The target is a GntR family transcriptional regulator from Kitasatospora, possibly a single domain of it. The site spans helices, strands and loops, where acidic side chains lie among nonpolar patches.

Target sequence: MAESPINPSAPEWPYEQVAALLAEEIRAGKWTAGSLFATERDLSVRFGVARKTVRAALESLRADGLIYTIPRRGTFVEEPPASKNG

The binder is an antibody Fv, which starts as: VH: QVQLVQSGAEVKKPGASVKVSCKASGYTFTRHYINWVRQAPGQGLEWMGWINPNDGKTNYAQKVQGRVTMTADTSTSTAYMDLRSLRSDDTAVYYCARLGYEYSGGGWVYMPVWGQGTTVTVSS VL: DIVMTQTPLSLSVTPGQPASISCKSSQSFLNDYGLRRFYWYLQKPGQPPQLLIYEASKRFSGVPDRFSGSGSGTDFTLKISRVEAEDVGIYYCMQRIHLTDTFGQGTKVEIK

The predicted pose of the binder on its target:
């Protein structure tokens, strides 16, 4: 069993810890630009945190522009605008 | 190019409302949040809140909570900030800004884009 | 609420001399890797703010290498190794935390 990387005793809130780890993964290229991102359910299981905590983490990533959501299609890792990059 | 173009200057009396617009171009409007930041004459920058144009979710600074409404019209790619019950200390330049990362050149770069600002003067 | 305290509030510098601006956050962060949501802006008169530094220490594209940022925890510093006339304006630190943006009160930099 993989242990959760989230430390509930740390001064950072659990959602901040989740957001930081996911942002690092995105910036490191572990998620292909424009590809489908992980679901709330899968992230909740992976990090051992409530779905509400995952939602807060995803909100932070969206506010930073690292991911975006298309209604009924899911959440995706951001990519360059097509017209800008040809 | 990514641009945020704001509506023109406004003069208002105390107790009135003002609605500032911010038209976005050069990117997919629904994929990035719009922040609002104001600056009173001779003062520093003050964050007012953000809106997610995709679903209309907002987050407001405590100081303006209850007096501000931020909206977005995806059909025109335009964000709006409506400030009610104006007081003289609401006199400021109001900026909209896209404050986030952009994937470019194979990597992630923080790429803020600011509107030109809208001067709102509240005087009796 | 998070408070960002800048020092000094005003700085008058002889051209070619170094300058240093401090910004202290009222909240400490132990994990600054990936959570470093700290930025420096320059605002010239009549203009919107322009980005200098993001993630505490990364220079934005086109920013001269005389600008450097550093810091962790609560204490952050912007250094200008040789101040030039084009560097005049008001410098702001900013931190994004709890889905909010907090600016310092600003440091006015002038040429002597």
């Amino acid at each position: 069993m993989a242990e959760s990387p989230i430390n509930p005793s740390a001064p950072e809130w659990p959602y901040e810890q989740v957001a930081a780890l996911l942002a690092e993964e995105i910036r490191a290229g572990k998620w292909t630009a424009g590809s489908l991102f992980a679901t709330e359910r899968d992230l909740s299981v992976r990090f051992g945190v409530a779905r509400k905590t995952v939602r807060a983490a995803l909100e932070s990533l969206r506010a930073d522009g690292l991911i975006y959501t298309i209604p009924r299609r899911g959440t995706f890792v951001e990519e360059p605008p097509a017209s800008k990059n040809g | 190019q990514v641009q945020l173009v704001q509506s023109g200057a406004e003069v208002k009396k105390p107790g009135a409302s003002v609605k500032v617009s911010c038209k976005a171009s050069g990117y997919t409007f629904t994929r990035h949040y719009i922040n609002w930041v104001r600056q009173a004459p001779g003062q520093g920058l003050e964050w007012m809140g953000w809106i997610n144009p995709n679903d209309g979710k907002t987050n407001y600074a405590q100081k303006v909570q209850g007096r501000v409404t931020m909206t977005a019209d995806t059909s025109t790619s335009t964000a709006y900030m409506d400030l009610r019950s104006l007081r003289s200390d609401d006199t400021a330049v109001y900026y909209c800004a896209r404050l986030g990362y952009e994937y470019s050149g194979g990597g992630w770069v923080y790429m803020p884009v600011w509107g030109q600002g809208t001067t709102v003067t509240v005087s009796s | 609420d998070i408070v960002m305290t800048q020092t000094p509030l005003s700085l008058s510098v002889t051209p070619g001399q170094p300058a240093s601006i401090s910004c202290k956050s009222s909240q400490s962060f132990l994990n600054d890797y990936g959570l470093r949501r700290f930025y420096w802006y320059l605002q010239k008169p009549g203009q919107p703010p322009q980005l200098l530094i993001y993630e505490a220490s990364k220079r934005f594209s086109g920013v001269p290498d005389r600008f450097s940022g550093s810091g962790s925890g609560t204490d952050f510093t912007l250094k200008i190794s040789r101040v030039e006339a084009e560097d005049v304006g008001i410098y702001y630190c900013m931190q994004r935390i709890h889905l909010t943006d907090t600016f310092g009160q600003g440091t006015k930099v002038e040429i002597k």

Every structure and outcome here is computed, and none is measured. Numbering runs sequentially along each chain, and residues not marked heavy-chain or light-chain belong to the target. Each variant is built from, and compared with, the best design so far, the incumbent.

Heavy-chain Glu102 grazes Pro81, while light-chain Leu99 rests against Glu59 and Ser60. Is heavy-chain E102F/light-chain L99Y harmful or helpful? Very harmful, the prediction says. No reliable pose emerges, and neither aromatic substitution can be blamed separately.

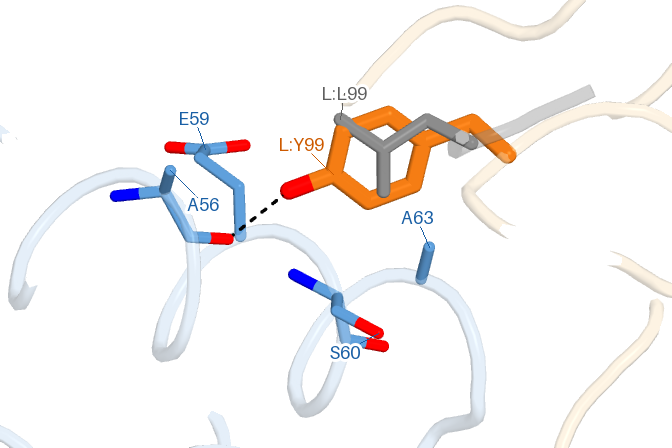
Light-chain L99Y, with the old side chain gray, the new one orange, and target Ala56, Glu59, Ser60 and Ala63 blue. These views use one predicted model apiece and draw its polar contacts as dashes; the discussion ignores those that don't recur across predictions.

Heavy-chain Gly100, in CDR-H3, brushes Ala63 and Asp64. Assume G100N is introduced: is binding predicted to drop? Yes, steeply. The complex cannot be placed with confidence, perhaps because this version of the loop needs glycine's small size or flexibility.

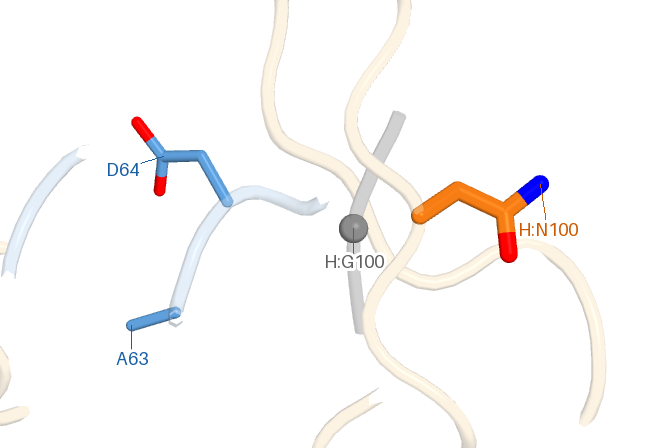
Heavy-chain G100N on the earlier pose, beside Ala63 and Asp64.

Light-chain Gly34, in CDR-L1, has no lasting target contact. If the incumbent acquires G34F, which way does predicted binding move? Upward, and this variant becomes the incumbent. The ring lies against Glu12 and Glu16, plausibly covering their nonpolar stems. The pose also shifts: Glu78 trades a hydrogen bond with heavy-chain His32 for a salt bridge with heavy-chain Arg31, and heavy-chain Tyr101 loses its backbone hydrogen bond to Asp64.

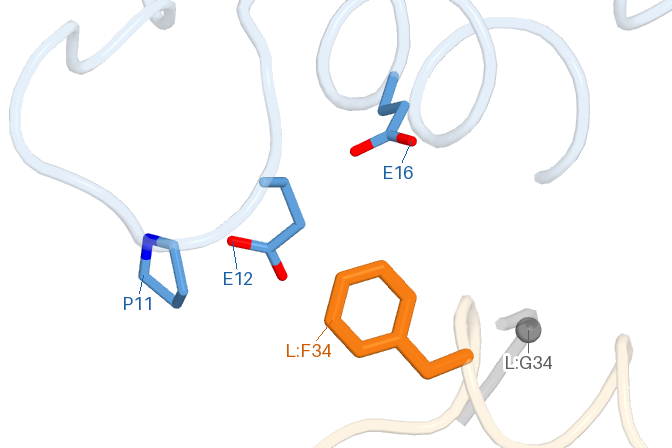
Light-chain G34F in the new pose, with Pro11, Glu12 and Glu16.

Heavy-chain Trp108 now touches Gly65, Glu78 and Pro81 and hydrogen-bonds to the Glu79 backbone. Does W108Y impair binding? No, it improves modelled binding and is carried forward. The tyrosine nestles against Ile26, Leu66 and Glu78 and bonds to the Glu78 backbone. The pose moves again, restoring the hydrogen bonds of heavy-chain His32 and heavy-chain Tyr101. The smaller ring may fit this partly hydrophobic patch while letting its neighbours settle.

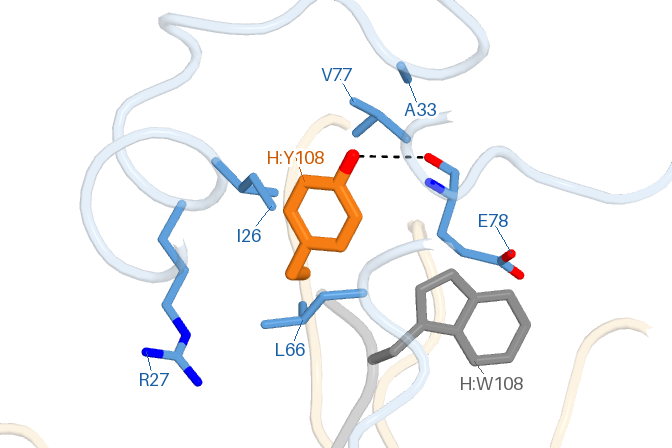
Heavy-chain W108Y in the new pose, with Ile26, Arg27, Leu66 and Glu78.

Heavy-chain His32, in CDR-H1, hydrogen-bonds to Glu78. For the H32R variant, what is the direction of any change? Downward: predicted binding deteriorates. Arginine does form a salt bridge with Glu78, but some contacts elsewhere with Glu59, Ala63 and Asp64 disappear. Accommodating the longer side chain may cost more than the charge pair returns.

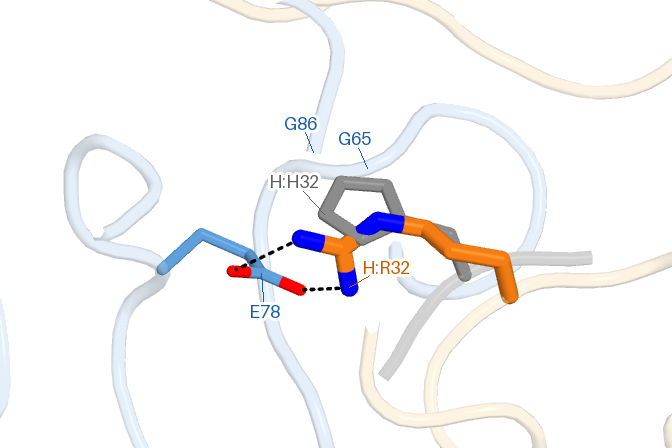
Heavy-chain H32R, with Gly65, Glu78 and Gly86.

Heavy-chain Tyr110, in CDR-H3, makes no consistent contact. Does Y110W undermine what the incumbent does well? No, it keeps pace in the prediction, though it is not adopted. Tryptophan reaches Ala63, but the pose shifts, adding contacts with Pro80 and Pro81 while losing a salt bridge to Glu59 and the backbone bond to Asp64. Gains and losses seem to cancel.

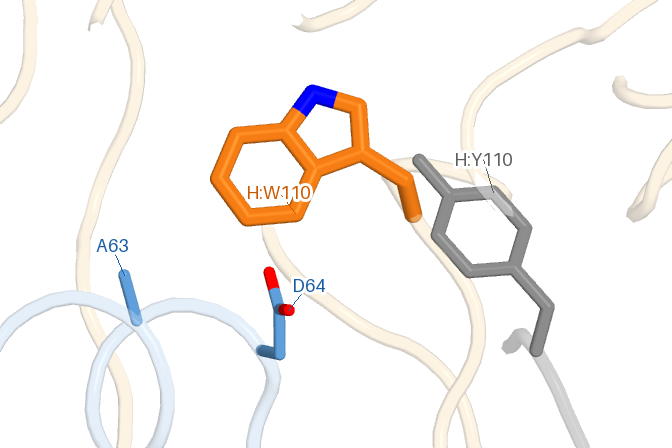
Heavy-chain Y110W in the new pose, with Ala63 and Asp64.

Heavy-chain Tyr103 leans on Ala33, Glu79 and Pro80, while light-chain Tyr33 covers Glu16, Ala19 and Ala20 and hydrogen-bonds to Ser60. Does heavy-chain Y103I/light-chain Y33D harm or help? It is predicted to do great harm, leaving no dependable pose. Losing either ring could matter, as could placing a negative charge near Glu16.

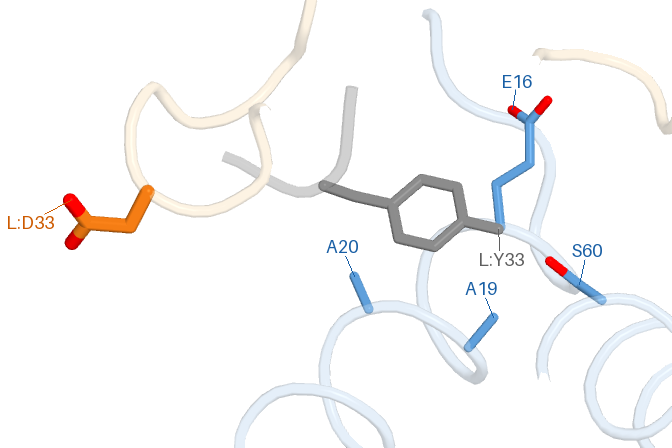
Light-chain Y33D on the earlier pose, with Glu16, Ala19, Ala20 and Ser60.

Heavy-chain Tyr33 hydrogen-bonds to Glu59 and lies along Glu59, Arg62 and Ala63. Suppose we introduce Y33S: is binding expected to fall? Yes, sharply, and no convincing complex is found. Serine keeps a hydroxyl, but probably has neither the reach for that bond nor the surface to cover the helix.

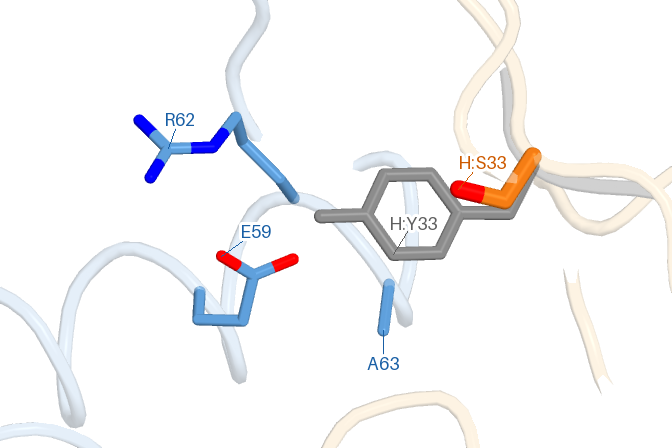
Heavy-chain Y33S on the earlier pose, with Glu59, Arg62 and Ala63.

Heavy-chain Gly100 just reaches Asp64, and heavy-chain Tyr110 still lacks a steady partner. If the incumbent takes on G100N/Y110W, where does binding go? Upward, by prediction, and both substitutions are kept. The asparagine only skims Ala63, Asp64 and Gly65, the tryptophan skims Asp64, and light-chain contacts with Pro11 and Glu12 are reduced, so the contacts do not explain the gain. Y110W alone is neutral, and G100N alone fares badly in the starting design. The asparagine's value apparently depends on its surroundings, whether the tryptophan or the substitutions adopted earlier.

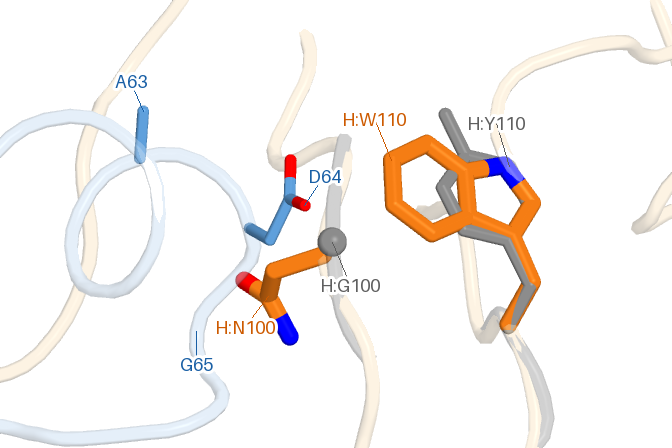
Heavy-chain G100N/Y110W, with Ala63, Asp64 and Gly65.

Heavy-chain Tyr108 sits against Ile26, Arg27, Leu66 and Glu78, bonding to the Glu78 backbone. Does Y108G impair binding? Yes, computed binding suffers severely. Glycine holds none of these contacts, and the pose shifts, bringing heavy-chain Glu102 into a salt bridge with Arg27 but also near the like-charged Asp64. The ring probably anchors the loop.

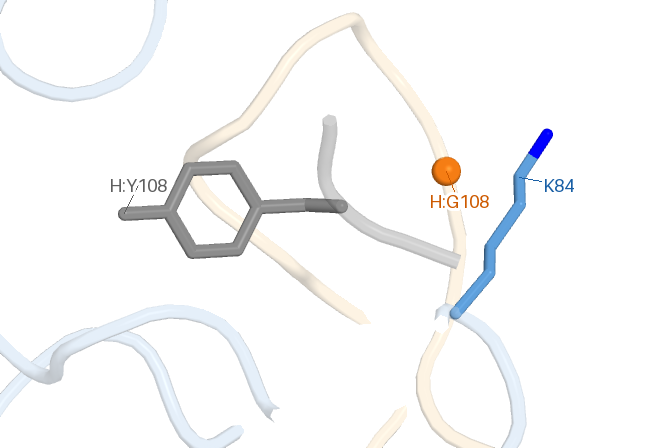
Heavy-chain Y108G in the new pose, with Lys84.

Light-chain Arg37 forms a salt bridge with Asp64. In which direction does R37K move predicted binding? In neither, so the incumbent stands. Lysine makes the same bridge, suggesting that either positive side chain serves.

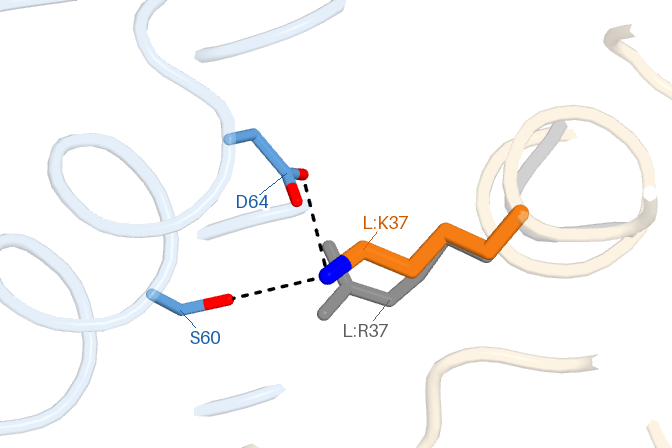
Light-chain R37K, with Ser60 and Asp64.

Heavy-chain Glu102 has only a glancing contact with Glu78. Does E102Q undermine the incumbent's strengths? No, predicted binding holds level, and the glutamate stays. Glutamine settles against Pro81, but neither that contact nor removing the charge seems to matter much.

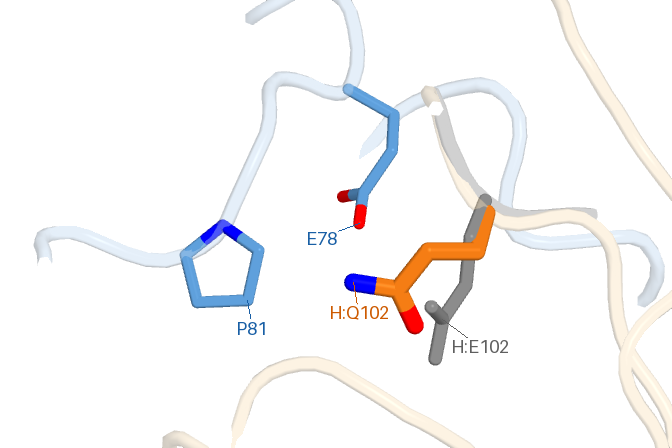
Heavy-chain E102Q, with Glu78 and Pro81.

Heavy-chain Tyr103 still covers Ala33, Glu79 and Pro80, and light-chain Arg37 pairs with Asp64. Is heavy-chain Y103M/light-chain R37G harmful or helpful? Very harmful, as modelled, with no trustworthy pose. A flat ring and a salt-bridging charge vanish together, and either loss could be responsible.

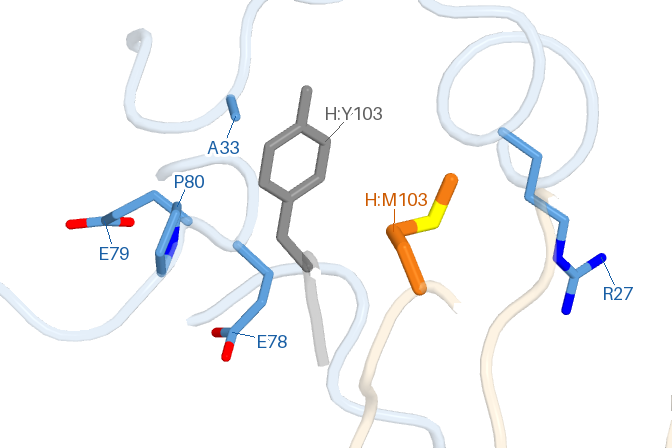
Heavy-chain Y103M on the earlier pose, with Ala33, Glu79 and Pro80.

Heavy-chain Leu99 lightly touches Ala63, as light-chain Gln27 does Pro11. Assume heavy-chain L99G/light-chain Q27N is introduced: is binding predicted to drop? Yes, a long way. Neither new residue keeps a regular contact, and the shifted pose gains hydrogen bonds to Glu59 but loses the Glu79 salt bridge and the backbone bond to Asp64. The leucine may brace CDR-H3, although the two effects cannot be separated.

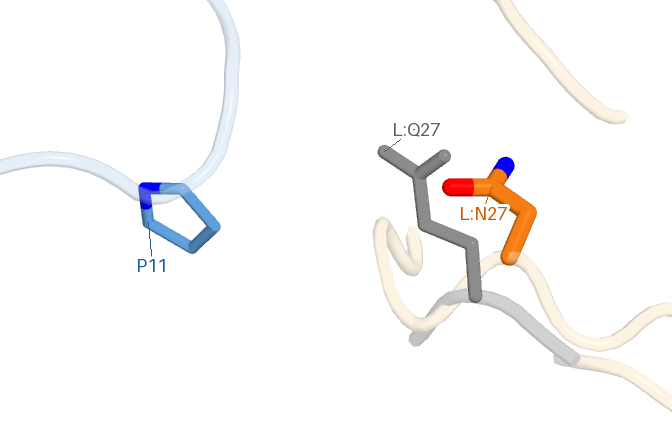
Light-chain Q27N, with Pro11.

Heavy-chain Glu102 grazes Glu78, while light-chain Thr100, in CDR-L3, has no stable target contact. With heavy-chain E102Q/light-chain T100P, which way would binding move? Far downward, the prediction says, and the pose becomes uncertain. Since E102Q alone is tolerated, suspicion falls on proline, whose constrained backbone may distort a loop that contacts the target.

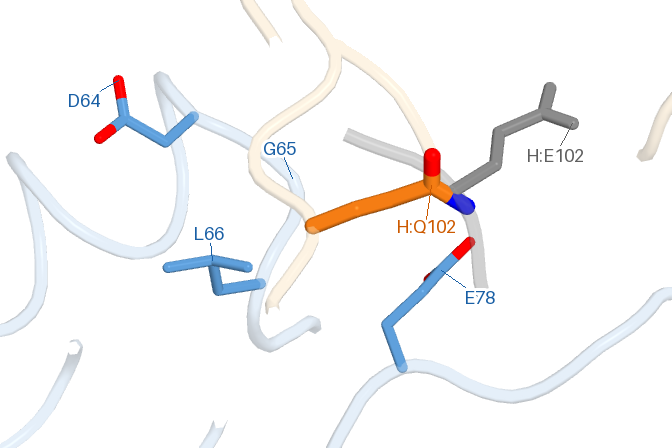
Heavy-chain E102Q on the earlier pose, with Asp64, Gly65, Leu66 and Glu78.

Light-chain Phe60, in CDR-L2, lies away from the target. Does F60L impair binding? No, predicted binding is left intact, and the incumbent remains. Leucine is likewise out of contact, which probably explains the tolerance, although light-chain Leu30 regains its contact with Pro11.

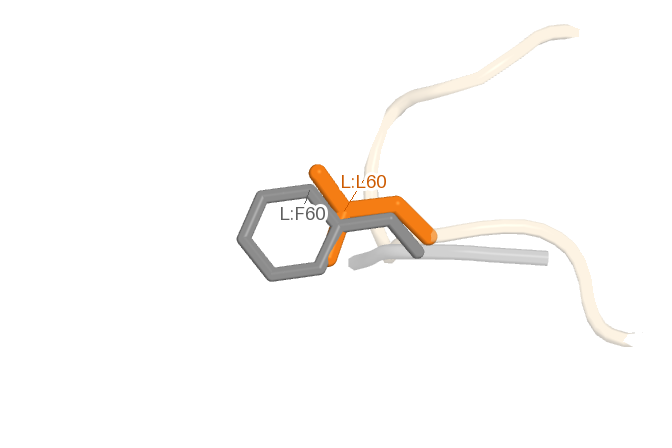
Light-chain F60L, with no target residue near enough to draw.

The best design overall combines heavy-chain G100N/W108Y/Y110W with light-chain G34F. Its interface is modelled with confidence, and it is predicted to bind far better than the start.

Final sequence: VH: QVQLVQSGAEVKKPGASVKVSCKASGYTFTRHYINWVRQAPGQGLEWMGWINPNDGKTNYAQKVQGRVTMTADTSTSTAYMDLRSLRSDDTAVYYCARLNYEYSGGGYVWMPVWGQGTTVTVSS VL: DIVMTQTPLSLSVTPGQPASISCKSSQSFLNDYFLRRFYWYLQKPGQPPQLLIYEASKRFSGVPDRFSGSGSGTDFTLKISRVEAEDVGIYYCMQRIHLTDTFGQGTKVEIK

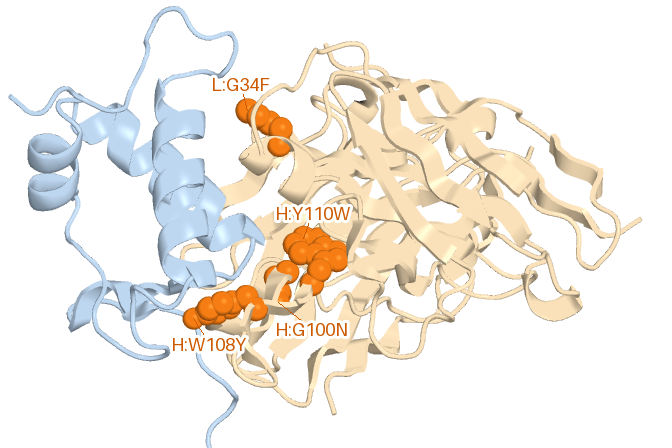
The final complex, with the target pale blue, the binder pale orange and the substituted side chains as orange spheres.

What, then, does this target want? The predictions favor aromatic side chains spread across the site: tyrosine at heavy-chain 108 against Ile26 and Leu66, tyrosine at heavy-chain 33 beside Glu59, Arg62 and Ala63, and phenylalanine at light-chain 34 over Glu12 and Glu16. Heavy-chain Tyr103 and light-chain Tyr33 also look worth keeping, though the evidence comes from paired substitutions. Heavy-chain Asn100 and heavy-chain Trp110 are favored together.

Around these rings, the favored model supplies polar partners. Asp64 meets light-chain Arg96, the backbone of heavy-chain Tyr101, and a positive charge at light-chain 37. Glu59 pairs with heavy-chain Lys57, Glu79 with heavy-chain Arg31, and Arg27 with light-chain Glu55. At heavy-chain 32, histidine suits Glu78 better than arginine does.

The predictions argue against trimming the contact rings to small side chains, and against adding a salt bridge at the expense of other contacts. More tentatively, they also discourage glycine at heavy-chain 99 and proline at light-chain 100, where a residue with little target contact may still shape a binding loop.